The target was the ParE toxin of the parDE type II toxin-antitoxin system from Flavobacterium nitrogenifigens.

Target sequence: MNYKIIVSPIALTNIEEALEYYILKVSKKVALDFLNDYKKVYKALQINPFYQFHDTNYRYLPFKKFPYVAFFIVDELSKTVFLNAIFHTSQNPEKYPVR

The binder was a nanobody (VHH) of 126 residues, numbered here sequentially along the chain and not by an antibody scheme.

Starting sequence: QVQLQESGGGLVQAGGSLTLSCAVSGLISKLAAVGWFRQAPGKEREFVAAITWSDDSTYYTDSVKGRFTISRDNAKNTVFLQMNSLKPEDTAVYYCAAVRVFLEERPYDPIFYSYWGQGTQVTVSS

Predicted complex (target, then binder):
Amino acid sequence: MNYKIIVSPIALTNIEEALEYYILKVSKKVALDFLNDYKKVYKALQINPFYQFHDTNYRYLPFKKFPYVAFFIVDELSKTVFLNAIFHTSQNPEKYPVR
Amino acid sequence: QVQLQESGGGLVQAGGSLTLSCAVSGLISKLAAVGWFRQAPGKEREFVAAITWSDDSTYYTDSVKGRFTISRDNAKNTVFLQMNSLKPEDTAVYYCAAVRVFLEERPYDPIFYSYWGQGTQVTVSS
């Protein structure tokens, strides 16, 4: 049974900002590769979301090709993953979610 | 921030026509595209059509080309799906979806759409 993924407004904004960056600063091809990497993370969380904790409540999963990390919470009772943020690894660690 | 409300679903005989509407509200100035997806019982949600906000470029899945037309009004608040020559296999819940960054190479994947309506049922009887 797969987990349901709920993508937060913050995470949606993070994805959109990353896409805009790659489209404008690199190429549409690289933006598509970022989307494929995001989709791989999304699918991995659906299958088995029990990745290592970043802190007490938040788990994390780095992207494979791009310098981004997904932060999420797993609710085992509802079989739901709350994908809370997607941050660039060069961002200040204090901005990462801590709940 | 963006709300989508579908309407126009119903029961129609094969060969018939329906027009679906998607009312778009909220922060719509930042949208890049609006599309239609459909989901039949026991199946995954699949892409039907999309229209870009900037230049009204249109995209269709192969099975609906020549039968379905996506369009929007001059006020740009409503997106339409005109469905002609309907077949029983078109039976599904139809969802309107929107996205702020659109890549025409990947119009089909629901994972990449950010905002969704609650759906409208279309049933095509044989």

The site lay on helices of the toxin, where nonpolar and aromatic residues (L12, L19, I23, A31, L32, L35, Y38, Y42) mixed with charged and polar ones (E16, E20, K28, N36, K39, K43). The starting nanobody met this surface through its CDR3 loop. All structures and effects described here came from computation, not from experiment. Each step mutated the incumbent, the best design so far, and was compared with it.

## Step 1: F112L and S114D

With the CDR3 mutations F112L and S114D, predicted binding was far weaker. F112 had rested against toxin L35 and K39, while S114 had touched toxin L12 and hydrogen-bonded to E16. The variant could not be placed reliably on the target. A lost ring or an acid beside E16 might have been responsible, but the two were not separated.

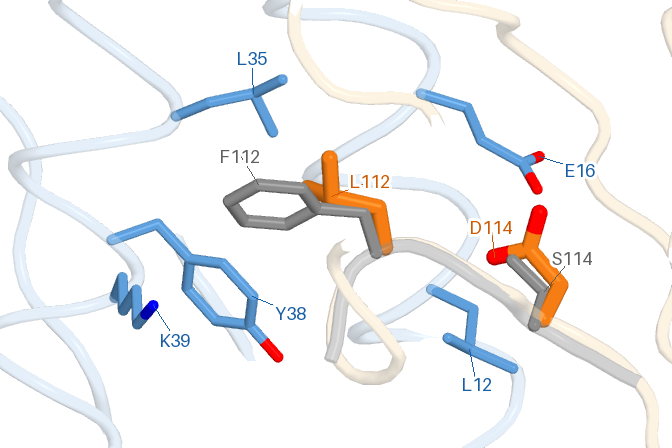
F112L and S114D, laid onto the earlier pose near toxin L12, E16, L35 and K39, with old side chains gray, new ones orange and target residues blue. Only one of the repeated predictions is pictured each time, with dashes for its possible hydrogen bonds; a bond that most other predictions lack is treated as absent in the text.

## Step 2: S114G

S114G was predicted to bind more tightly and became the incumbent. Glycine gave up the serine's hydrogen bond to toxin E16 and only grazed L12. These losses did not explain the gain; perhaps removing the side chain let the loop settle more favorably.

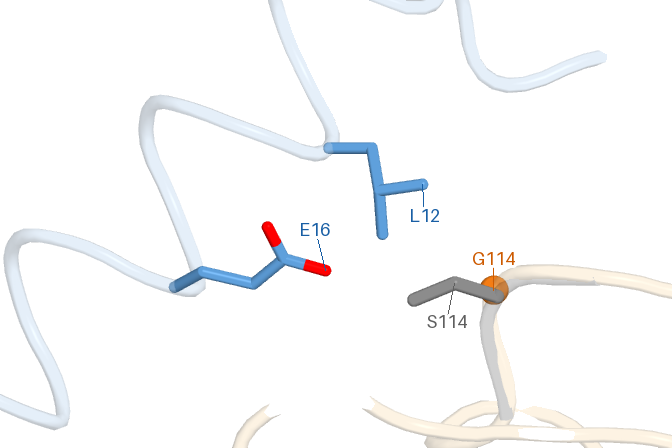
S114G beside toxin L12 and E16.

## Step 3: D109E

D109E, in CDR3, weakened predicted binding. Either acid lay against toxin K39 and formed a salt bridge with it, but in the variant the binder's F112 lost contact with that lysine. The extra methylene may have preserved the charge pair at the expense of neighboring packing.

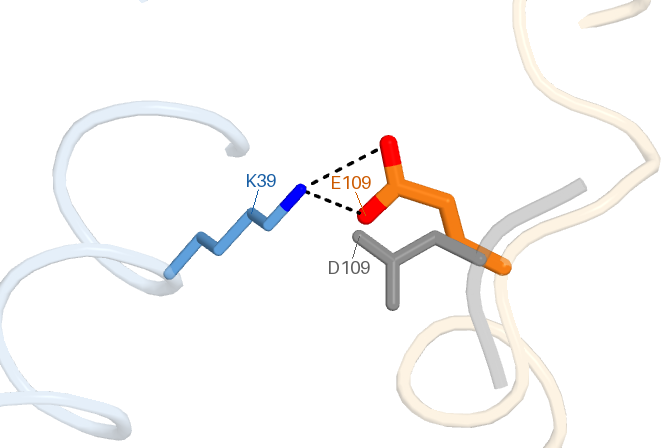
D109E beside toxin K39.

## Step 4: A32G, V101I and F102L

Combining A32G in CDR1 with V101I and F102L in CDR3 gave stronger predicted binding, and all three were carried forward. Like valine, the larger isoleucine met toxin E16, L19 and E20; binder positions 32 and 102 had no lasting target contact before or after. Elsewhere, binder R100 gained a salt bridge to toxin E20 and binder I111 reached toxin K43, while the loop's E104 and E105 lost their salt bridges to toxin K28. This step alone could not assign the credit.

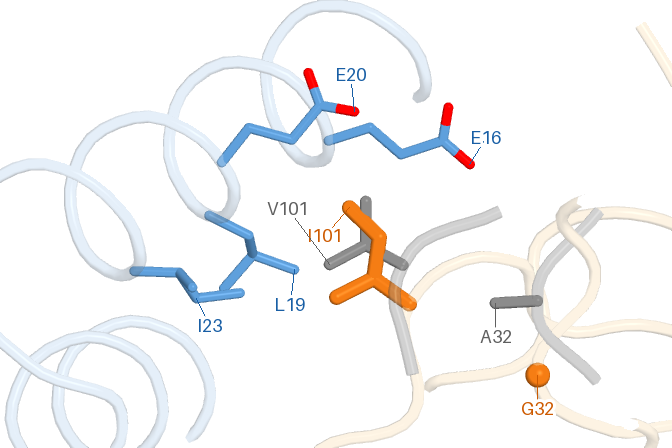
V101I and A32G, with toxin E16, L19, E20 and I23.

## Step 5: Y115D

The CDR3 variant Y115D was predicted to bind far more weakly. In the incumbent, Y115 leaned on toxin L12 and hydrogen-bonded to E16, the partners once held by S114. Aspartate kept neither contact, probably because it was too short and shared the charge of E16.

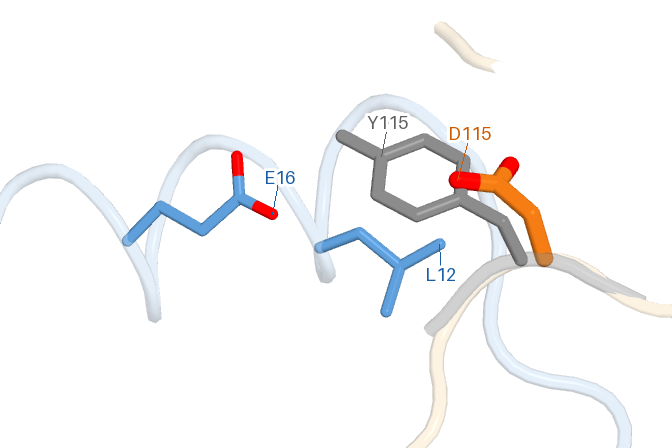
Y115D near toxin L12 and E16.

## Step 6: I111Y

Predicted binding was weaker with I111Y, in CDR3. Isoleucine had nestled among toxin Y38, K39, Y42 and K43, and tyrosine retained all but Y38. A long, flat ring appeared to fit this patch less well than a compact, branched chain.

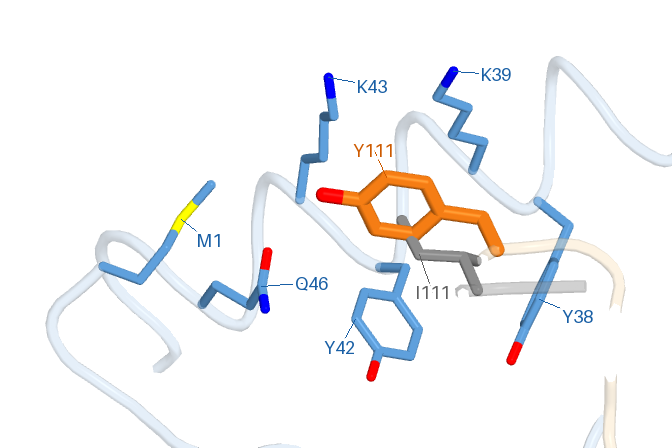
I111Y with toxin Y38, K39, Y42 and K43.

## Step 7: Y115L

Y115L also lowered predicted affinity. Leucine only brushed toxin L12 and had no hydroxyl to offer E16. Hydrophobic character alone seemed a poor substitute for tyrosine's reach and polar tip.

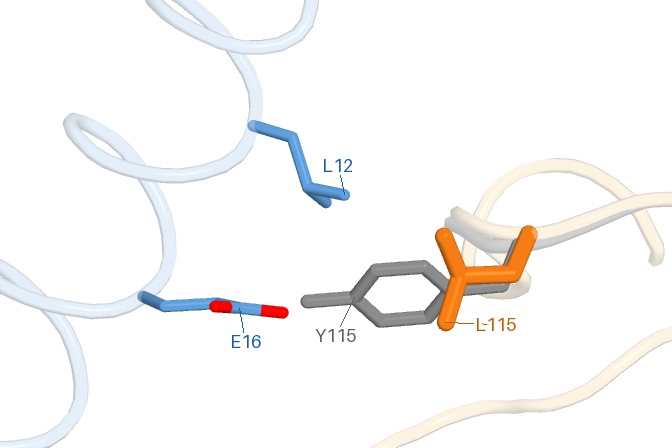
Y115L near toxin L12 and E16.

## Step 8: I101H

The I101H variant was predicted to bind more weakly. Histidine still met toxin E16 and L19 but exchanged E20 for I23. Binder R100 lost its salt bridge to E20, although binder E104 gained contact with toxin L32. The polar ring was probably a worse partner than an aliphatic chain for L19 and the hydrocarbon stems of the toxin's glutamates.

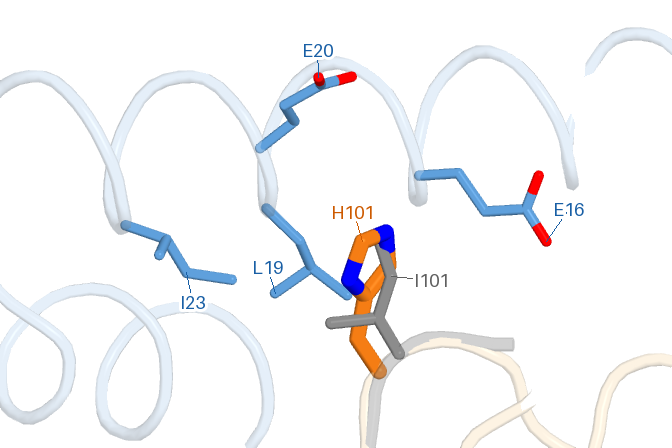
I101H with toxin E16, L19, E20 and I23.

## Step 9: L103G

L103G, in CDR3, caused a large drop in predicted binding. Leucine had sat among toxin I23, K28, A31, L32 and L35, and glycine held none of them. The binder also lost the salt bridge from R100 to toxin E20 and the contact from I111 to toxin Y38. This suggested that the leucine anchored much of the loop by filling a largely hydrophobic patch.

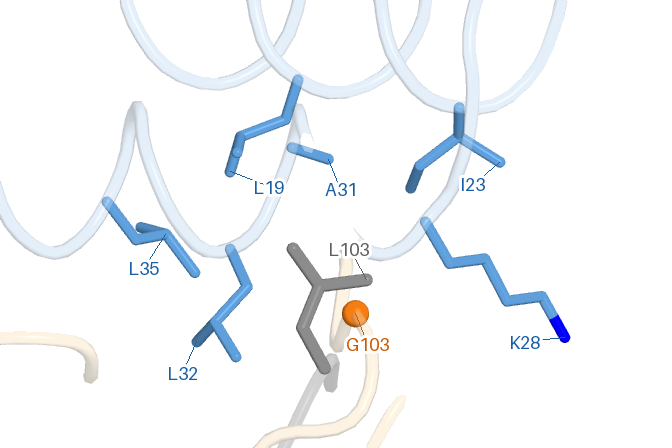
L103G with toxin L19, I23, K28, A31, L32 and L35.

## Step 10: I111T

With I111T, predicted binding was weaker. Threonine stayed against toxin K39 and Y42 but no longer reached Y38 or K43. It branches like isoleucine but is smaller and more polar, so branching alone was apparently insufficient.

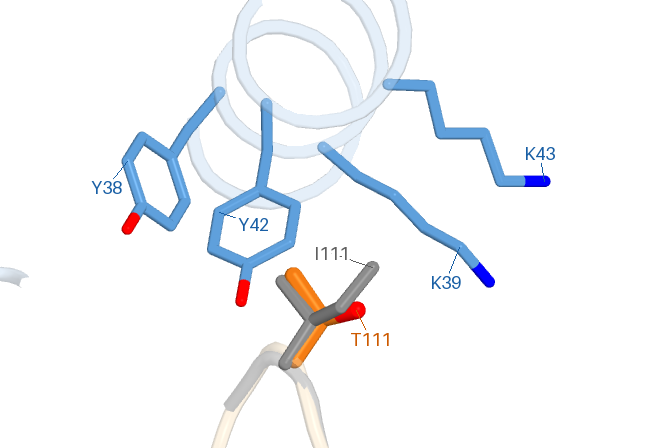
I111T with toxin Y38, K39, Y42 and K43.

## Step 11: R100Y

The CDR3 mutation R100Y left predicted binding essentially unchanged, and the incumbent kept arginine. Tyrosine still lay against toxin E16 but could not form the salt bridges to E16 and E20, and binder L103 lost contact with toxin L35. Those charge pairs may have contributed little overall, as often happens when water competes for them.

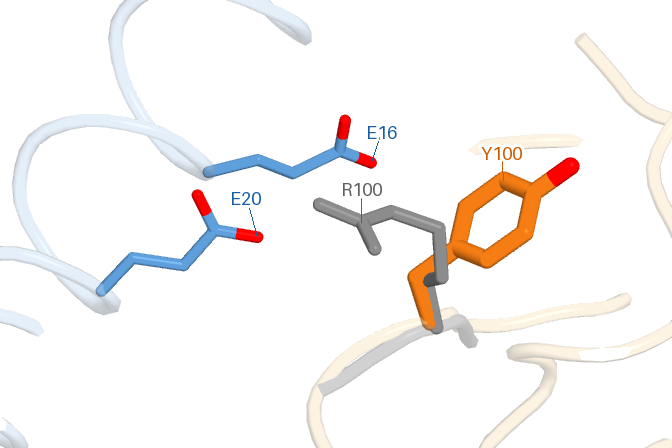
R100Y beside toxin E16 and E20.

## Step 12: R100L, L103R and Y115N

Together, R100L, L103R and Y115N made predicted binding far weaker, and no reliable bound arrangement emerged. The mutations removed the arginine paired with toxin E16 and E20, the leucine seated among I23, A31, L32 and L35, and the tyrosine spanning L12 and E16. Earlier steps pointed to binder positions 103 and 115 as the likelier causes, though neither was isolated here.

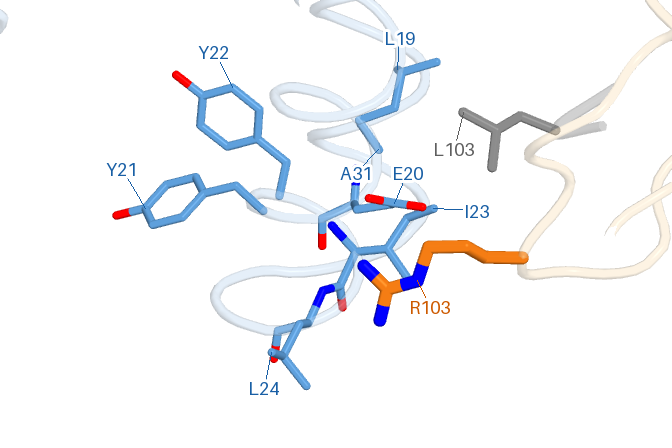
L103R, laid onto the earlier pose, with toxin residues including L19, I23 and A31.

## Step 13: G114A

G114A was predicted to bind far more weakly. Alanine made fuller contact with toxin L12 than glycine had, so the contacts did not account for the loss. Since glycine had also outperformed serine, the position probably needed either empty space or a backbone conformation that glycine adopts most easily.

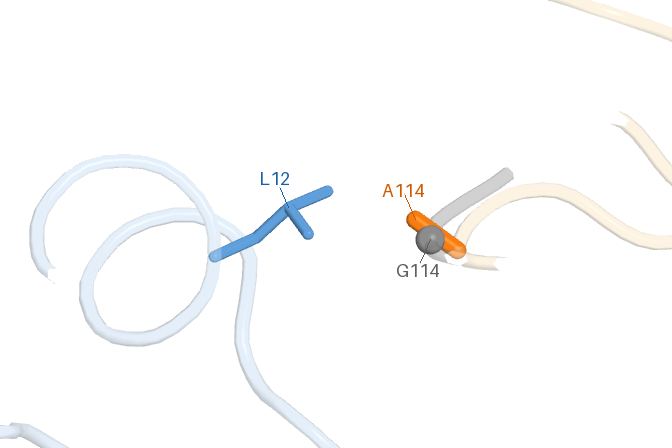
G114A beside toxin L12.

## Step 14: D56G and R106K

D56G in CDR2 and R106K in CDR3 together strengthened predicted binding, giving a new incumbent. Although R106 had touched the toxin in the starting design, neither position held a persistent contact immediately before or after this step. The gain was unexplained and could not be assigned to either mutation.

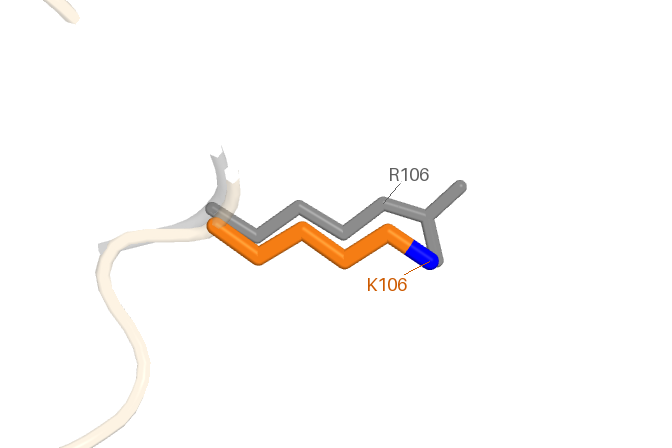
R106K, with no toxin residue close enough to be drawn.

## Step 15: G32A

The reversion G32A gave weaker predicted binding. Neither residue engaged the target steadily, yet binder L103 lost contact with toxin L19 and L35. This isolated one mutation from step 4 and suggested that glycine in CDR1 helped indirectly, perhaps by leaving room for CDR3 to seat itself.

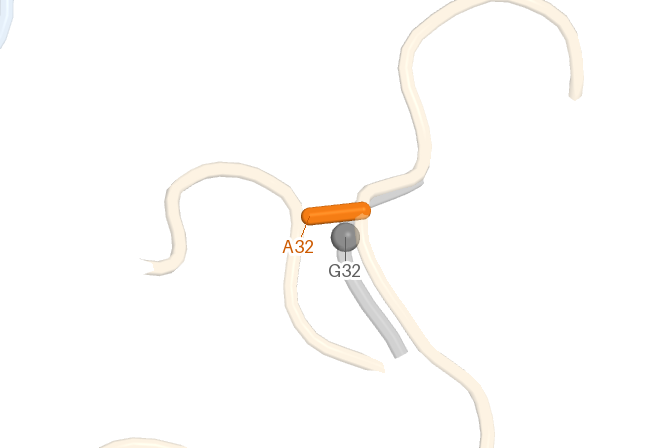
G32A, with no toxin residue near enough to show.

## Step 16: Y115K

Predicted binding fell steeply with Y115K. Lysine maintained contact with toxin L12, but the hydrogen bond to E16 disappeared and no salt bridge replaced it. Even a complementary charge did not seem to reproduce the geometry of tyrosine's rigid ring and hydroxyl.

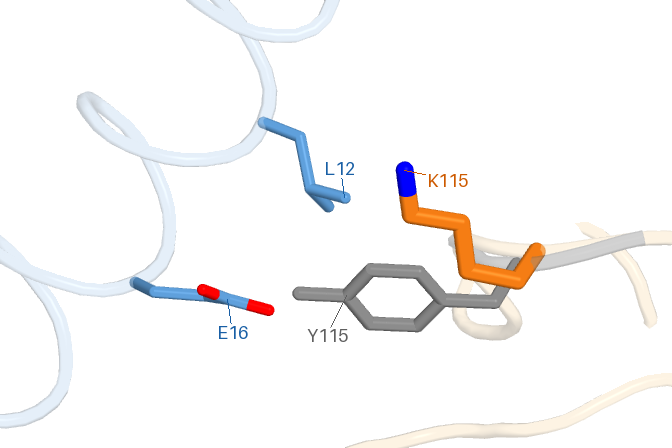
Y115K near toxin L12 and E16.

## Step 17: P107L

The CDR3 variant P107L was predicted to bind more tightly and replaced the incumbent. Position 107 had no stable target contact with either side chain. Nearby, however, binder E105 regained its salt bridge to toxin K28, and both E105 and K106 came against toxin L32, while binder L103 lost toxin L19. Releasing proline's backbone constraint plausibly let this stretch approach the toxin.

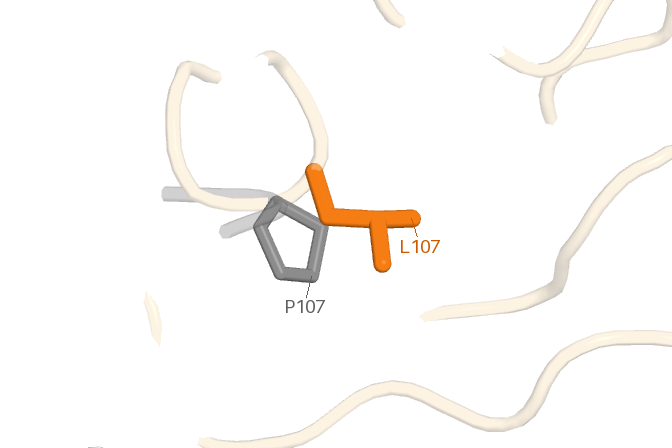
P107L, with no toxin residue within drawing range.

## Step 18: I111Y

Tried again in this incumbent, I111Y made predicted binding far weaker. Tyrosine kept toxin K39 and Y42, added K43 and hydrogen-bonded to Q46. Meanwhile, binder F112 lost toxin Y38 and K39, and binder L103 lost toxin A31. The larger ring seemed to gain its own contacts by unseating other parts of the loop.

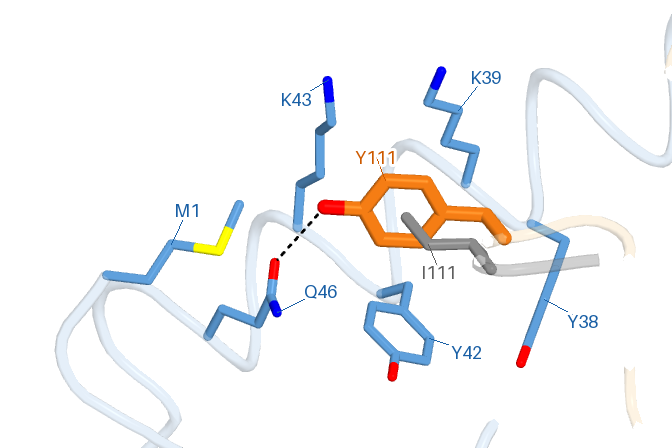
I111Y with toxin Y38, K39, Y42, K43 and Q46.

## The resulting design

The best design was the incumbent from step 17, carrying A32G, D56G, V101I, F102L, R106K, P107L and S114G. It was predicted to bind far more tightly than the starting nanobody, and its interface was modelled with confidence.

Final sequence: QVQLQESGGGLVQAGGSLTLSCAVSGLISKLGAVGWFRQAPGKEREFVAAITWSDGSTYYTDSVKGRFTISRDNAKNTVFLQMNSLKPEDTAVYYCAAVRILLEEKLYDPIFYGYWGQGTQVTVSS

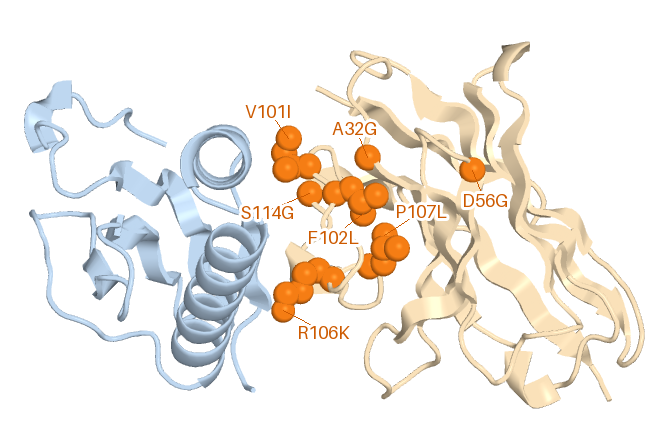
The final complex, with the toxin pale blue, the nanobody pale orange and side chains that differ from the start as orange spheres.

The predictions favored a CDR3 that laid well-fitted hydrophobic side chains along the toxin's helices. These were leucine at 103 against toxin I23, K28, A31, L32 and L35, an aliphatic residue at 101 against E16, L19 and E20, and isoleucine at 111 against K39 and Y42. At 115 they favored tyrosine, which both covered toxin L12 and hydrogen-bonded to E16. Binder F112 lay against toxin L35, Y38 and K39, though it was never mutated alone.

Around these, binder R100, E105 and D109 paired with toxin E16, K28 and K39, respectively, and binder K106 hydrogen-bonded to toxin N36. Aspartate was preferred to glutamate at 109, whereas tyrosine could stand in for arginine at 100. The predictions also favored glycine at binder positions 32 and 114 and leucine over proline at 107, probably for their effects on loop shape. They disfavored stripping the side chain from 103, histidine at 101, a bulkier or more polar residue at 111, even a methyl group at 114, and every replacement tried for Y115.